A tyrosine on a strand of tRNA(adenine(34)) deaminase from Candidatus Pelagibacteraceae sits at the centre of the site addressed by this 82-residue minibinder. All structures and outcomes here come from computation, not from experiment.

Target: MKNNFEVLYQDSLKAFKNNEVPVSALIYDPQKKKIISKAYNTNNKDNNPCSHAEISAIIKSCKKLKQKRLDGYDLYSTLEPCLMCSSVIFASKIRRVYFAIEDKKIGAMVNNYKLALSKHINHKIDVYYGFCEEKFSKLISNFFKKKR

Starting binder: NDDDEAALNGGGYAGMTPRERRLFVELMRLFDQISAAAAPGAAVVVRFKPSVKDTLEDWVAHARRQLAIALREQAERERRQQ

Co-folded model of the target and the binder:
């Protein structure tokens, strides 16, 4: 887990260097103790509203594994998934979500819609969050300071 | 083509001391126990800030506290169903 957040930080630095919001995500296999895929934000580069790091990591993992589902796999993210990404995470049957920073504005797992607690979704996902929050918050803050 | 295969293999246990590996294994075991103690069909949601430093020792200590809470709630649910 600690090493996975280090990988996220390094990928977020890549987004930063490319003038993208410095967020990243990865899919982890807890049985094999291995990262399956990782992605960082490319919204501006791709001109695609669906090009979020979480969705990109899920797509890459499904292609690599040649399957539609990620049962038993974990998602790690810099930032709390928004409503769009959370919906894809549930559709993928992901086991657990770990993230560093809450997004009180558009986050949907534990804030706003609170999908992790929803009784209307037929799949349970455990959520653990707040890891390395200061480190990732500083990176995001520095990005927006430099773009002013 | 921009995926770094070395970085993909850098996650999980890579580069951990034996002590760090033991703490990571313990942390994962605690998360599994918290999930097992939850009410049937209930998702676990645990926040690790603001009371937690970003060390494996502090994460394990917090997870132990969360497990203690989950086990008390499980025992109370089971008592009420008897």
């Amino acid at each position: 887990m600690k090493n996975n957040f280090e990988v996220l930080y390094q990928d977020s630095l890549k987004a930063f260097k490319n003038n993208e919001v410095p967020v990243s995500a990865l899919i982890y296999d807890p049985q094999k103790k291995k990262i399956i895929s990782k992605a960082y934000n490319t919204n501006n580069k791709d001109n695609n509203p669906c090009s979020h790091a979480e969705i990109s990591a899920i797509i890459k993992s499904c292609k690599k594994l040649k399957q539609k589902r990620l049962d038993g796999y974990d998602l790690y993210s810099t930032l709390e998934p928004c409503l769009m990404c959370s919906s894809v995470i549930f559709a993928s049957k992901i086991r657990r979500v770990y993230f560093a920073i809450e997004d009180k504005k558009i986050g949907a797992m534990v804030n706003n819609y609170k999908l992790a607690l929803s009784k209307h979704i037929n799949h349970k996902i455990d959520v653990y969050y707040g890891f390395c929050e200061e480190k990732f918050s500083k990176l995001i803050s520095n990005f927006f300071k430099k773009k002013r | 083509n921009d995926d770094d295969e070395a970085a993909l293999n850098g996650g999980g246990y890579a580069g951990m001391t034996p002590r760090e590996r033991r703490l990571f294994v313990e942390l994962m075991r605690l998360f599994d126990q918290i999930s097992a103690a939850a009410a049937p069909g209930a998702a676990v949601v645990v926040r690790f800030k603001p009371s937690v430093k970003d060390t494996l020792e502090d994460w394990v200590a917090h997870a132990r506290r969360q497990l203690a809470i989950a086990l008390r709630e499980q025992a109370e649910r089971e008592r009420r169903q008897q």

That tyrosine is target Tyr128. Binder residues 44 to 48 pair with its strand, while the binder's second helix rests Phe31 against it.

## Mutant 1: Asp3Phe

Q: How does Asp3Phe change affinity for the target?

A: It is predicted to lower it. Asp3, in the binder's first helix, forms a salt bridge with target Lys60. Phenylalanine cannot pair with that charge and finds no lasting partner, and the binder shifts position.

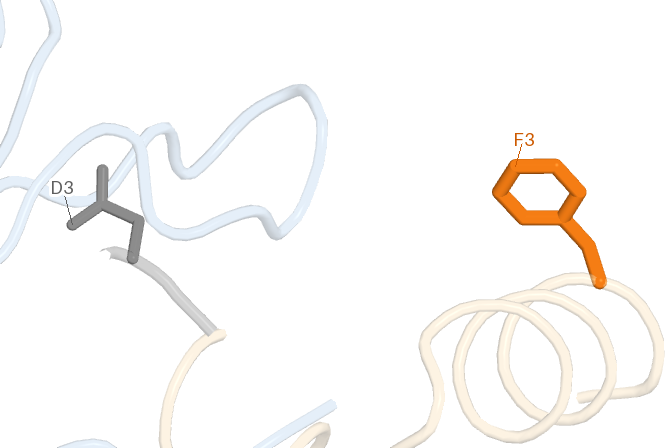
Asp3Phe, with the old binder overlaid on the new pose, the old side chain gray and the new orange; target residues, blue elsewhere, are too distant to draw. In every panel, a dashed line is a polar contact in that particular model; only those that persist from model to model count as bonds in the text.

## Mutant 2: Glu20Gln

Q: How would Glu20Gln change the binder's engagement with the target?

A: It weakens modelled engagement. Glu20, in the second helix, only grazes target Lys2, but with glutamine that contact fades and the pose moves. The negative charge may help orient the binder.

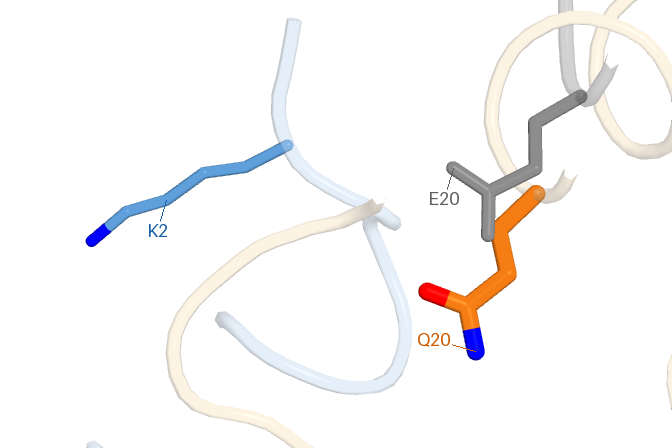
Glu20Gln beside target Lys2.

## Mutant 3: Val25Asp

Q: What is the impact of Val25Asp on binding strength?

A: Predicted binding strength increases. Valine has no stable partner at this second-helix position, whereas aspartate forms a salt bridge with target Lys33. That pairing, with added packing elsewhere, plausibly outweighs lost hydrogen bonds to target Asn3 and Asn4. The change is carried forward.

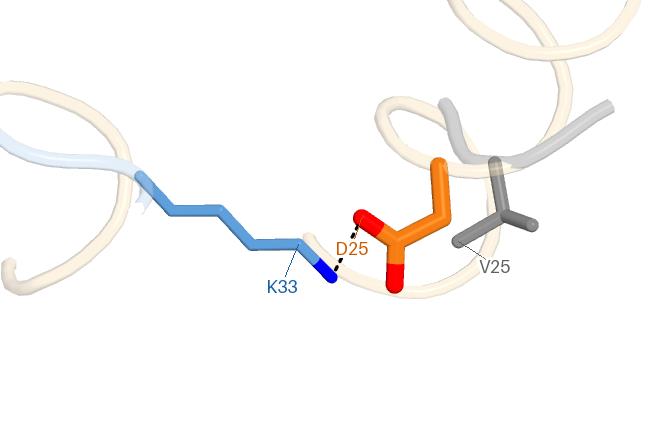
Val25Asp beside target Lys33.

## Mutant 4: Ala43Tyr

Q: What's the binding verdict on Ala43Tyr?

A: Unfavorable: weaker predicted binding. Ala43, just before the binder's strand, rests against target Lys124. Tyrosine also reaches target Leu117 and Ser118, but binder Val44 loses its backbone hydrogen bond to target Asp126. The bulky ring may disturb the adjoining strand.

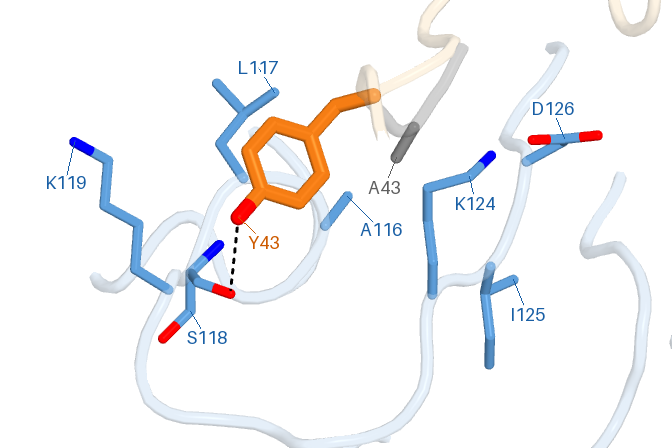
Ala43Tyr among target Leu117, Ser118, Lys124 and Asp126.

## Mutant 5: Ile34Met

Q: Does binding get worse or better with Ile34Met?

A: Better, by prediction. Both residues merely brush target Tyr128 from the second helix, and the binder loses some packing elsewhere, so the contacts do not explain the gain. Ile34Met joins Val25Asp in the best design so far.

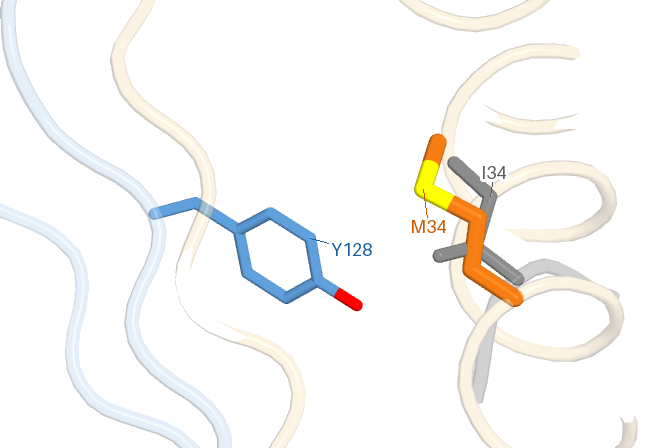
Ile34Met beside target Tyr128.

## Mutant 6: Asp4Lys

Q: How does Asp4Lys change affinity?

A: Computed affinity stays about the same. Neither residue holds a target contact from this first-helix position, which probably explains why reversing the charge matters little. Neutral changes like this are not kept.

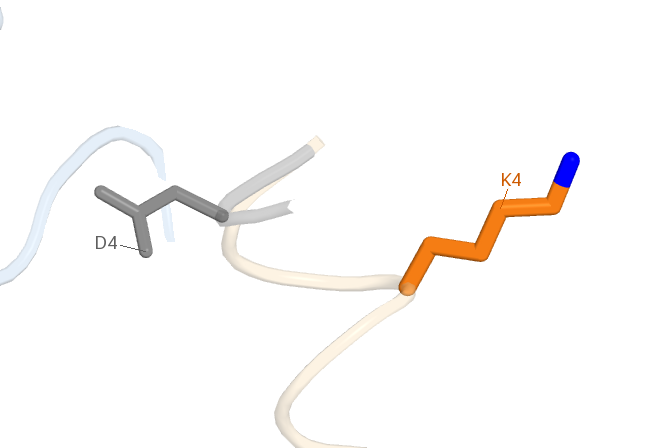
Asp4Lys, with the old binder overlaid on the new pose and no target residue near enough to draw.

## Mutant 7: Gly15Glu

Q: How would Gly15Glu change engagement?

A: It leaves predicted engagement essentially unchanged. This binder loop glycine skims target Lys2. Glutamate lies against that lysine but forms no salt bridge, despite the opposite charges.

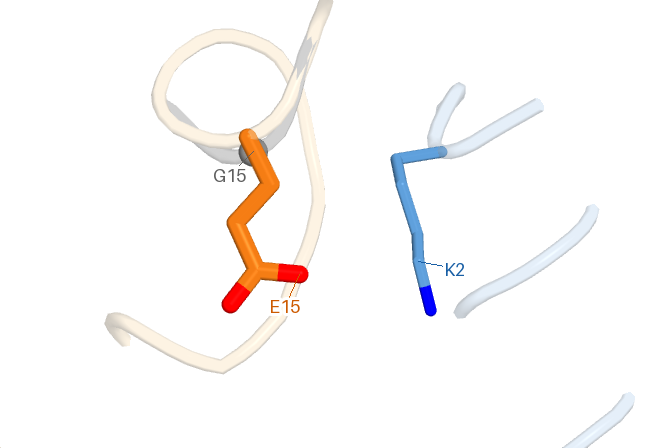
Gly15Glu beside target Lys2.

## Mutant 8: Ala43Arg

Q: What does Ala43Arg do to binding strength?

A: Modelled binding strength decreases. Arginine retains alanine's contact with target Lys124, adds target Ala116 and Leu117, and hydrogen bonds to the target backbone at Ser118 and Ile121. As with tyrosine, accommodating a large side chain may cost more than its contacts return.

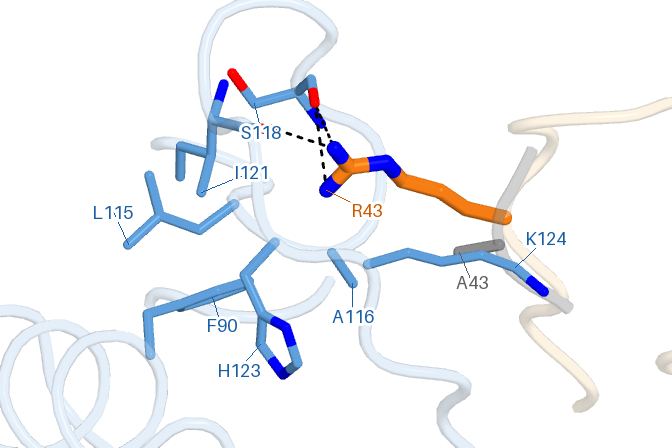
Ala43Arg among target Ala116, Ser118, Ile121 and Lys124.

## Mutant 9: Phe24Trp

Q: What's the verdict on Phe24Trp?

A: Indifferent: no real change in predicted binding. Phe24, in the second helix, leans on target Tyr28. Tryptophan instead meets target Asn3, Asn4 and Tyr76, apparently an even trade.

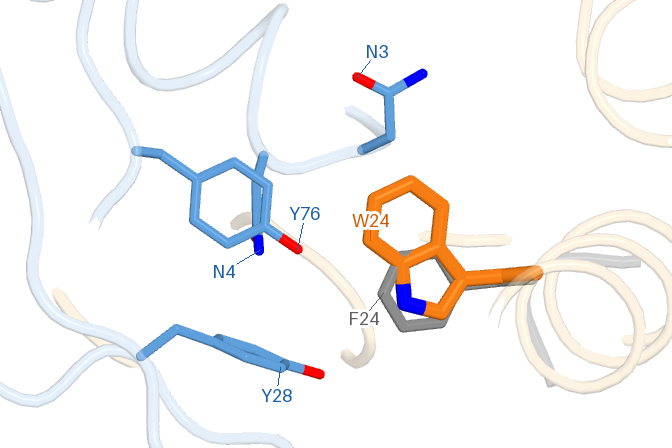
Phe24Trp among target Asn3, Asn4, Tyr28 and Tyr76.

## Mutant 10: Glu5Ala

Q: Is binding worse or better with Glu5Ala?

A: Neither, according to the prediction. Alanine removes a salt bridge between the first helix and target Lys64. Charge pairs exposed to water often contribute little, and this may be one.

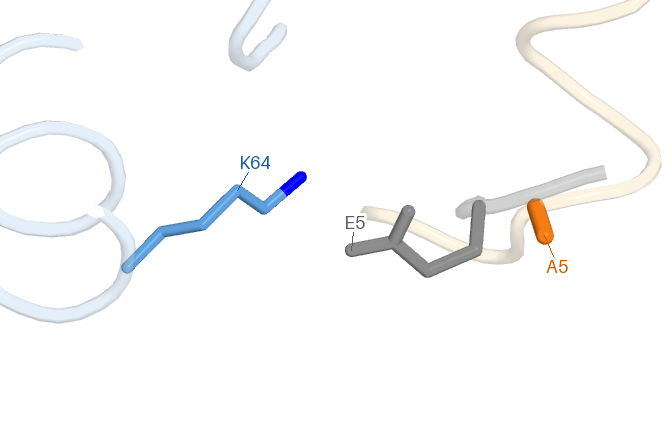
Glu5Ala beside target Lys64.

## Mutant 11: Phe24Ile

Q: How does Phe24Ile change affinity?

A: Expected affinity is about the same. Isoleucine gives up the ring's packing against target Tyr28, and binder Asp25 loses its bridge to target Lys33. Binder Gly12 and Ala14 regain backbone hydrogen bonds near the target's N terminus, which may compensate.

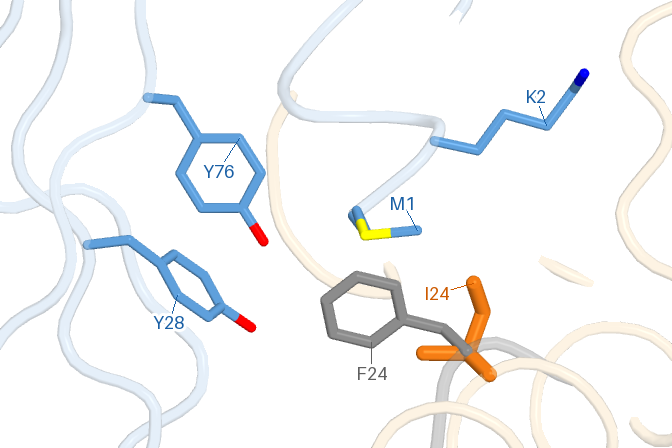
Phe24Ile among target Met1, Lys2, Tyr28 and Tyr76.

## Mutant 12: Leu8Tyr

Q: How would Leu8Tyr change engagement?

A: Modelled engagement holds steady. From the first helix, leucine covers target Ser37 and Lys38, and tyrosine extends this to target Ile35. The surface seems to accept either side chain.

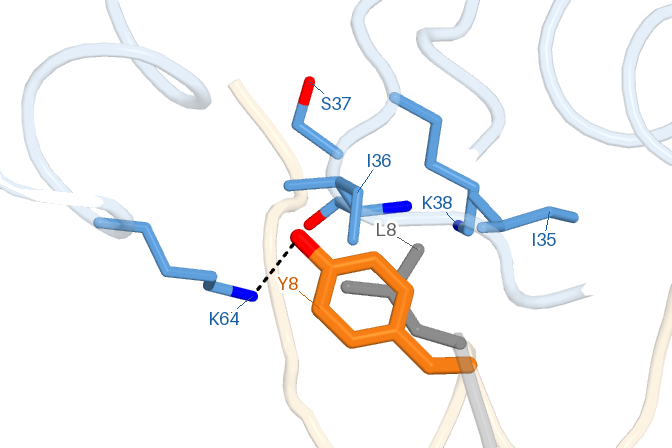
Leu8Tyr beside target Ile35, Ser37 and Lys38.

## Mutant 13: Phe31Trp

Q: What is the impact of Phe31Trp on binding strength?

A: Predicted binding strength falls sharply. Binder Phe31 nestles against target Tyr98 and Tyr128. Tryptophan keeps both and adds contacts with target Arg96 and Phe131, so contacts alone do not explain the drop. The larger ring may fit this central aromatic patch poorly.

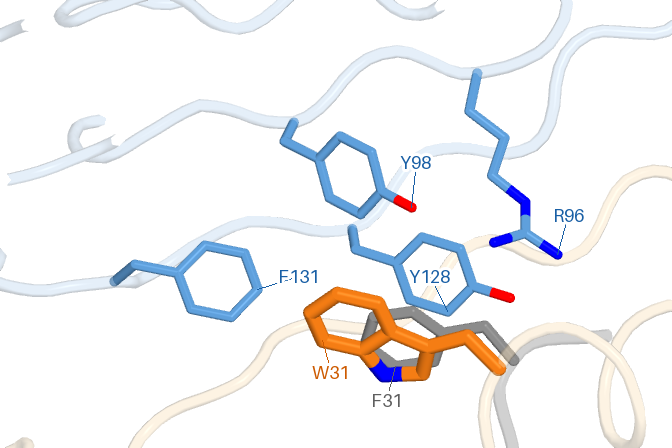
Phe31Trp among target Arg96, Tyr98, Tyr128 and Phe131.

## Mutant 14: Arg47Met

Q: What's the binding verdict on Arg47Met?

A: Indifferent: computed binding hardly moves. On the binder's strand, methionine gives up arginine's salt bridges to target Glu102 and Glu133 but still lies against target Tyr129. Packing by a long side chain may be enough here.

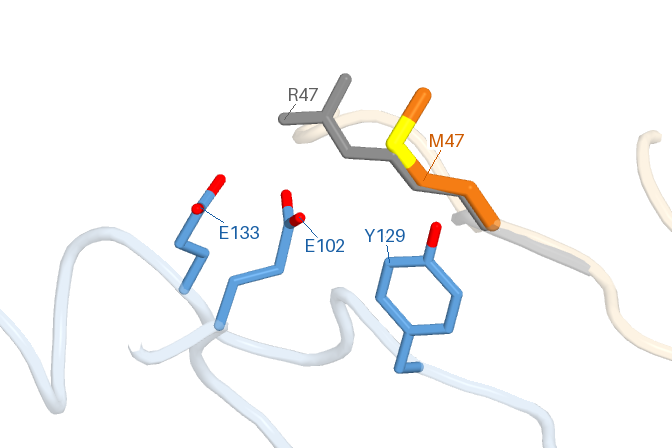
Arg47Met among target Glu102, Tyr129 and Glu133.

## Mutant 15: Ala43Leu

Q: Does binding get worse or better with Ala43Leu?

A: Far worse, by prediction. Leucine keeps alanine's contact with target Lys124 and adds target Ala116 and Leu117. Aromatic, charged and aliphatic replacements all lose here, suggesting a size limit, though the contacts do not show why leucine is so costly.

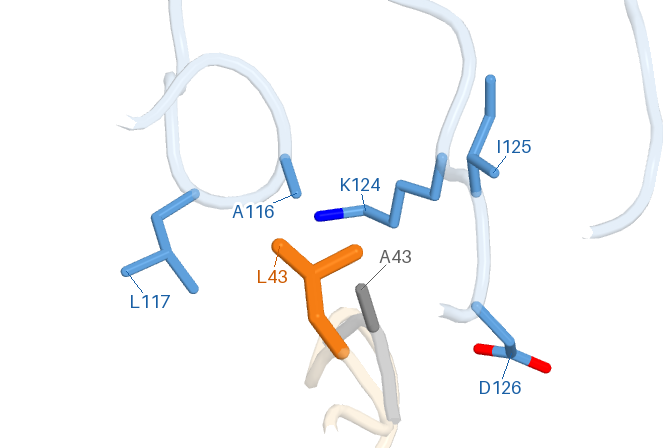
Ala43Leu among target Ala116, Leu117 and Lys124.

## Mutant 16: Gly15Trp

Q: How does Gly15Trp change affinity?

A: It lowers predicted affinity. Tryptophan swaps a glancing contact with target Lys2 for one with target Asn3. Nearby, binder Gly12 loses its backbone bond to that lysine, and binder Met16 its packing against that asparagine. Since glutamate is tolerated, the ring's bulk may be what unsettles the loop.

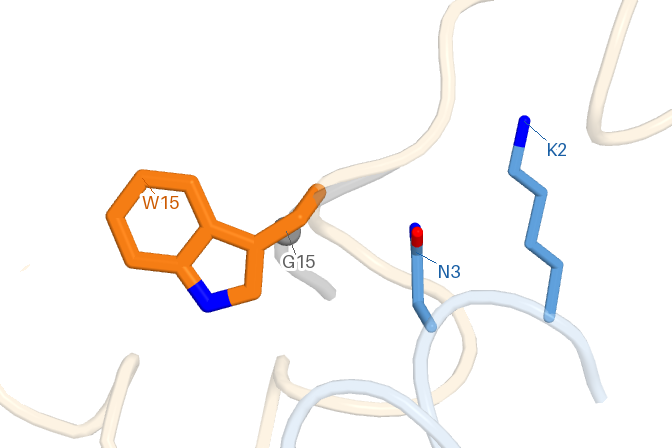
Gly15Trp beside target Lys2 and Asn3.

## Mutant 17: Ser35Thr

Q: How would Ser35Thr change engagement?

A: Engagement is expected to stay much the same. Both side chains offer a hydroxyl from the second helix, and both hydrogen bond to target Asp126.

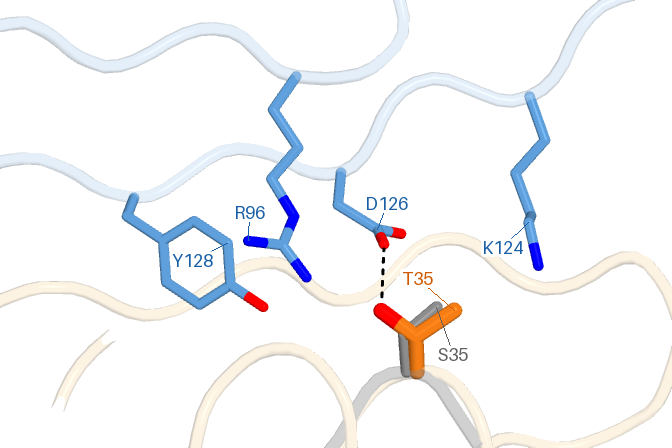
Ser35Thr among target Arg96, Asp126 and Tyr128.

## Mutant 18: Tyr13Asp

Q: What does Tyr13Asp do to binding strength?

A: Computed binding strength decreases. This binder loop tyrosine both lies along target Lys33 and hydrogen bonds to it. Aspartate still touches the lysine but bonds to target Tyr28 instead, and binder Arg21 now sits near the lysine's like charge. That repulsion and the missing ring may both contribute.

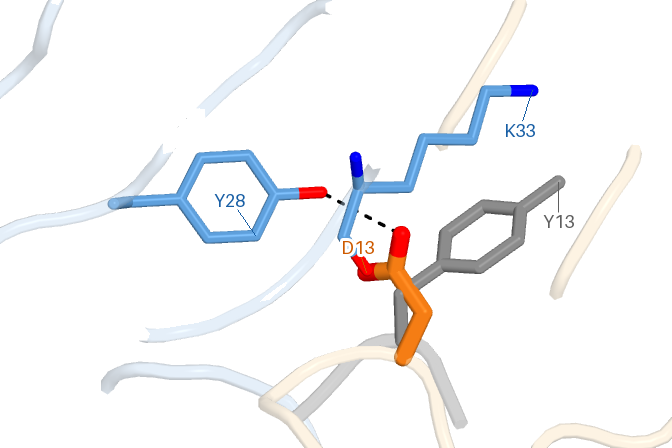
Tyr13Asp beside target Tyr28 and Lys33.

## Mutant 19: Pro50Lys

Q: What's the verdict on Pro50Lys?

A: Indifferent: predicted binding is similar. In the loop after the binder's strand, proline and lysine each make only marginal contact with target Glu133, and no salt bridge forms.

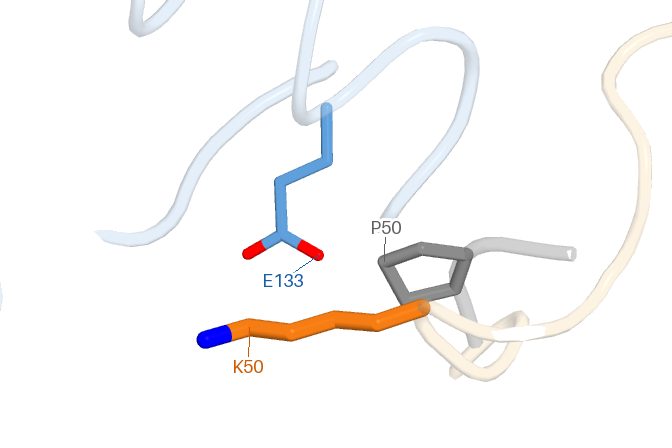
Pro50Lys beside target Glu133.

## The resulting design

The best design overall carries Val25Asp and Ile34Met, and its predicted binding is far better than that of the start, with a confidently modelled interface.

Final binder: NDDDEAALNGGGYAGMTPRERRLFDELMRLFDQMSAAAAPGAAVVVRFKPSVKDTLEDWVAHARRQLAIALREQAERERRQQ

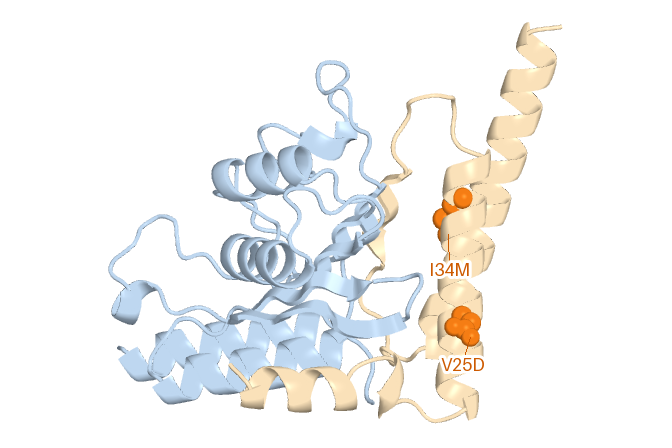
The final complex, with the target pale blue, the binder pale orange, and the side chains from Val25Asp and Ile34Met as orange spheres.

## What this target wants

The predictions favor a binder that pairs Val44, Val46 and Phe48 with the target strand around Tyr128, while binder Asp32 bridges to target Arg95 and Arg96, and binder Trp59 covers target Phe131 and Cys132. These roles rest on the modelled structure alone, since no mutant tests them.

Among tested binder positions, the predictions favor phenylalanine at 31 against the target's tyrosines, a small residue at 43, and methionine at 34. Target Lys33 is best served by tyrosine at binder position 13 and aspartate at 25. Acidic residues are preferred at binder positions 3 and 20, and either serine or threonine suits 35. Positions 4, 5, 8, 24, 47 and 50 tolerate the changes tried.

The changes to avoid are bulk at 43 and tryptophan at 31 or 15. At 31 and 43, larger side chains touch more of the target yet weaken predicted binding.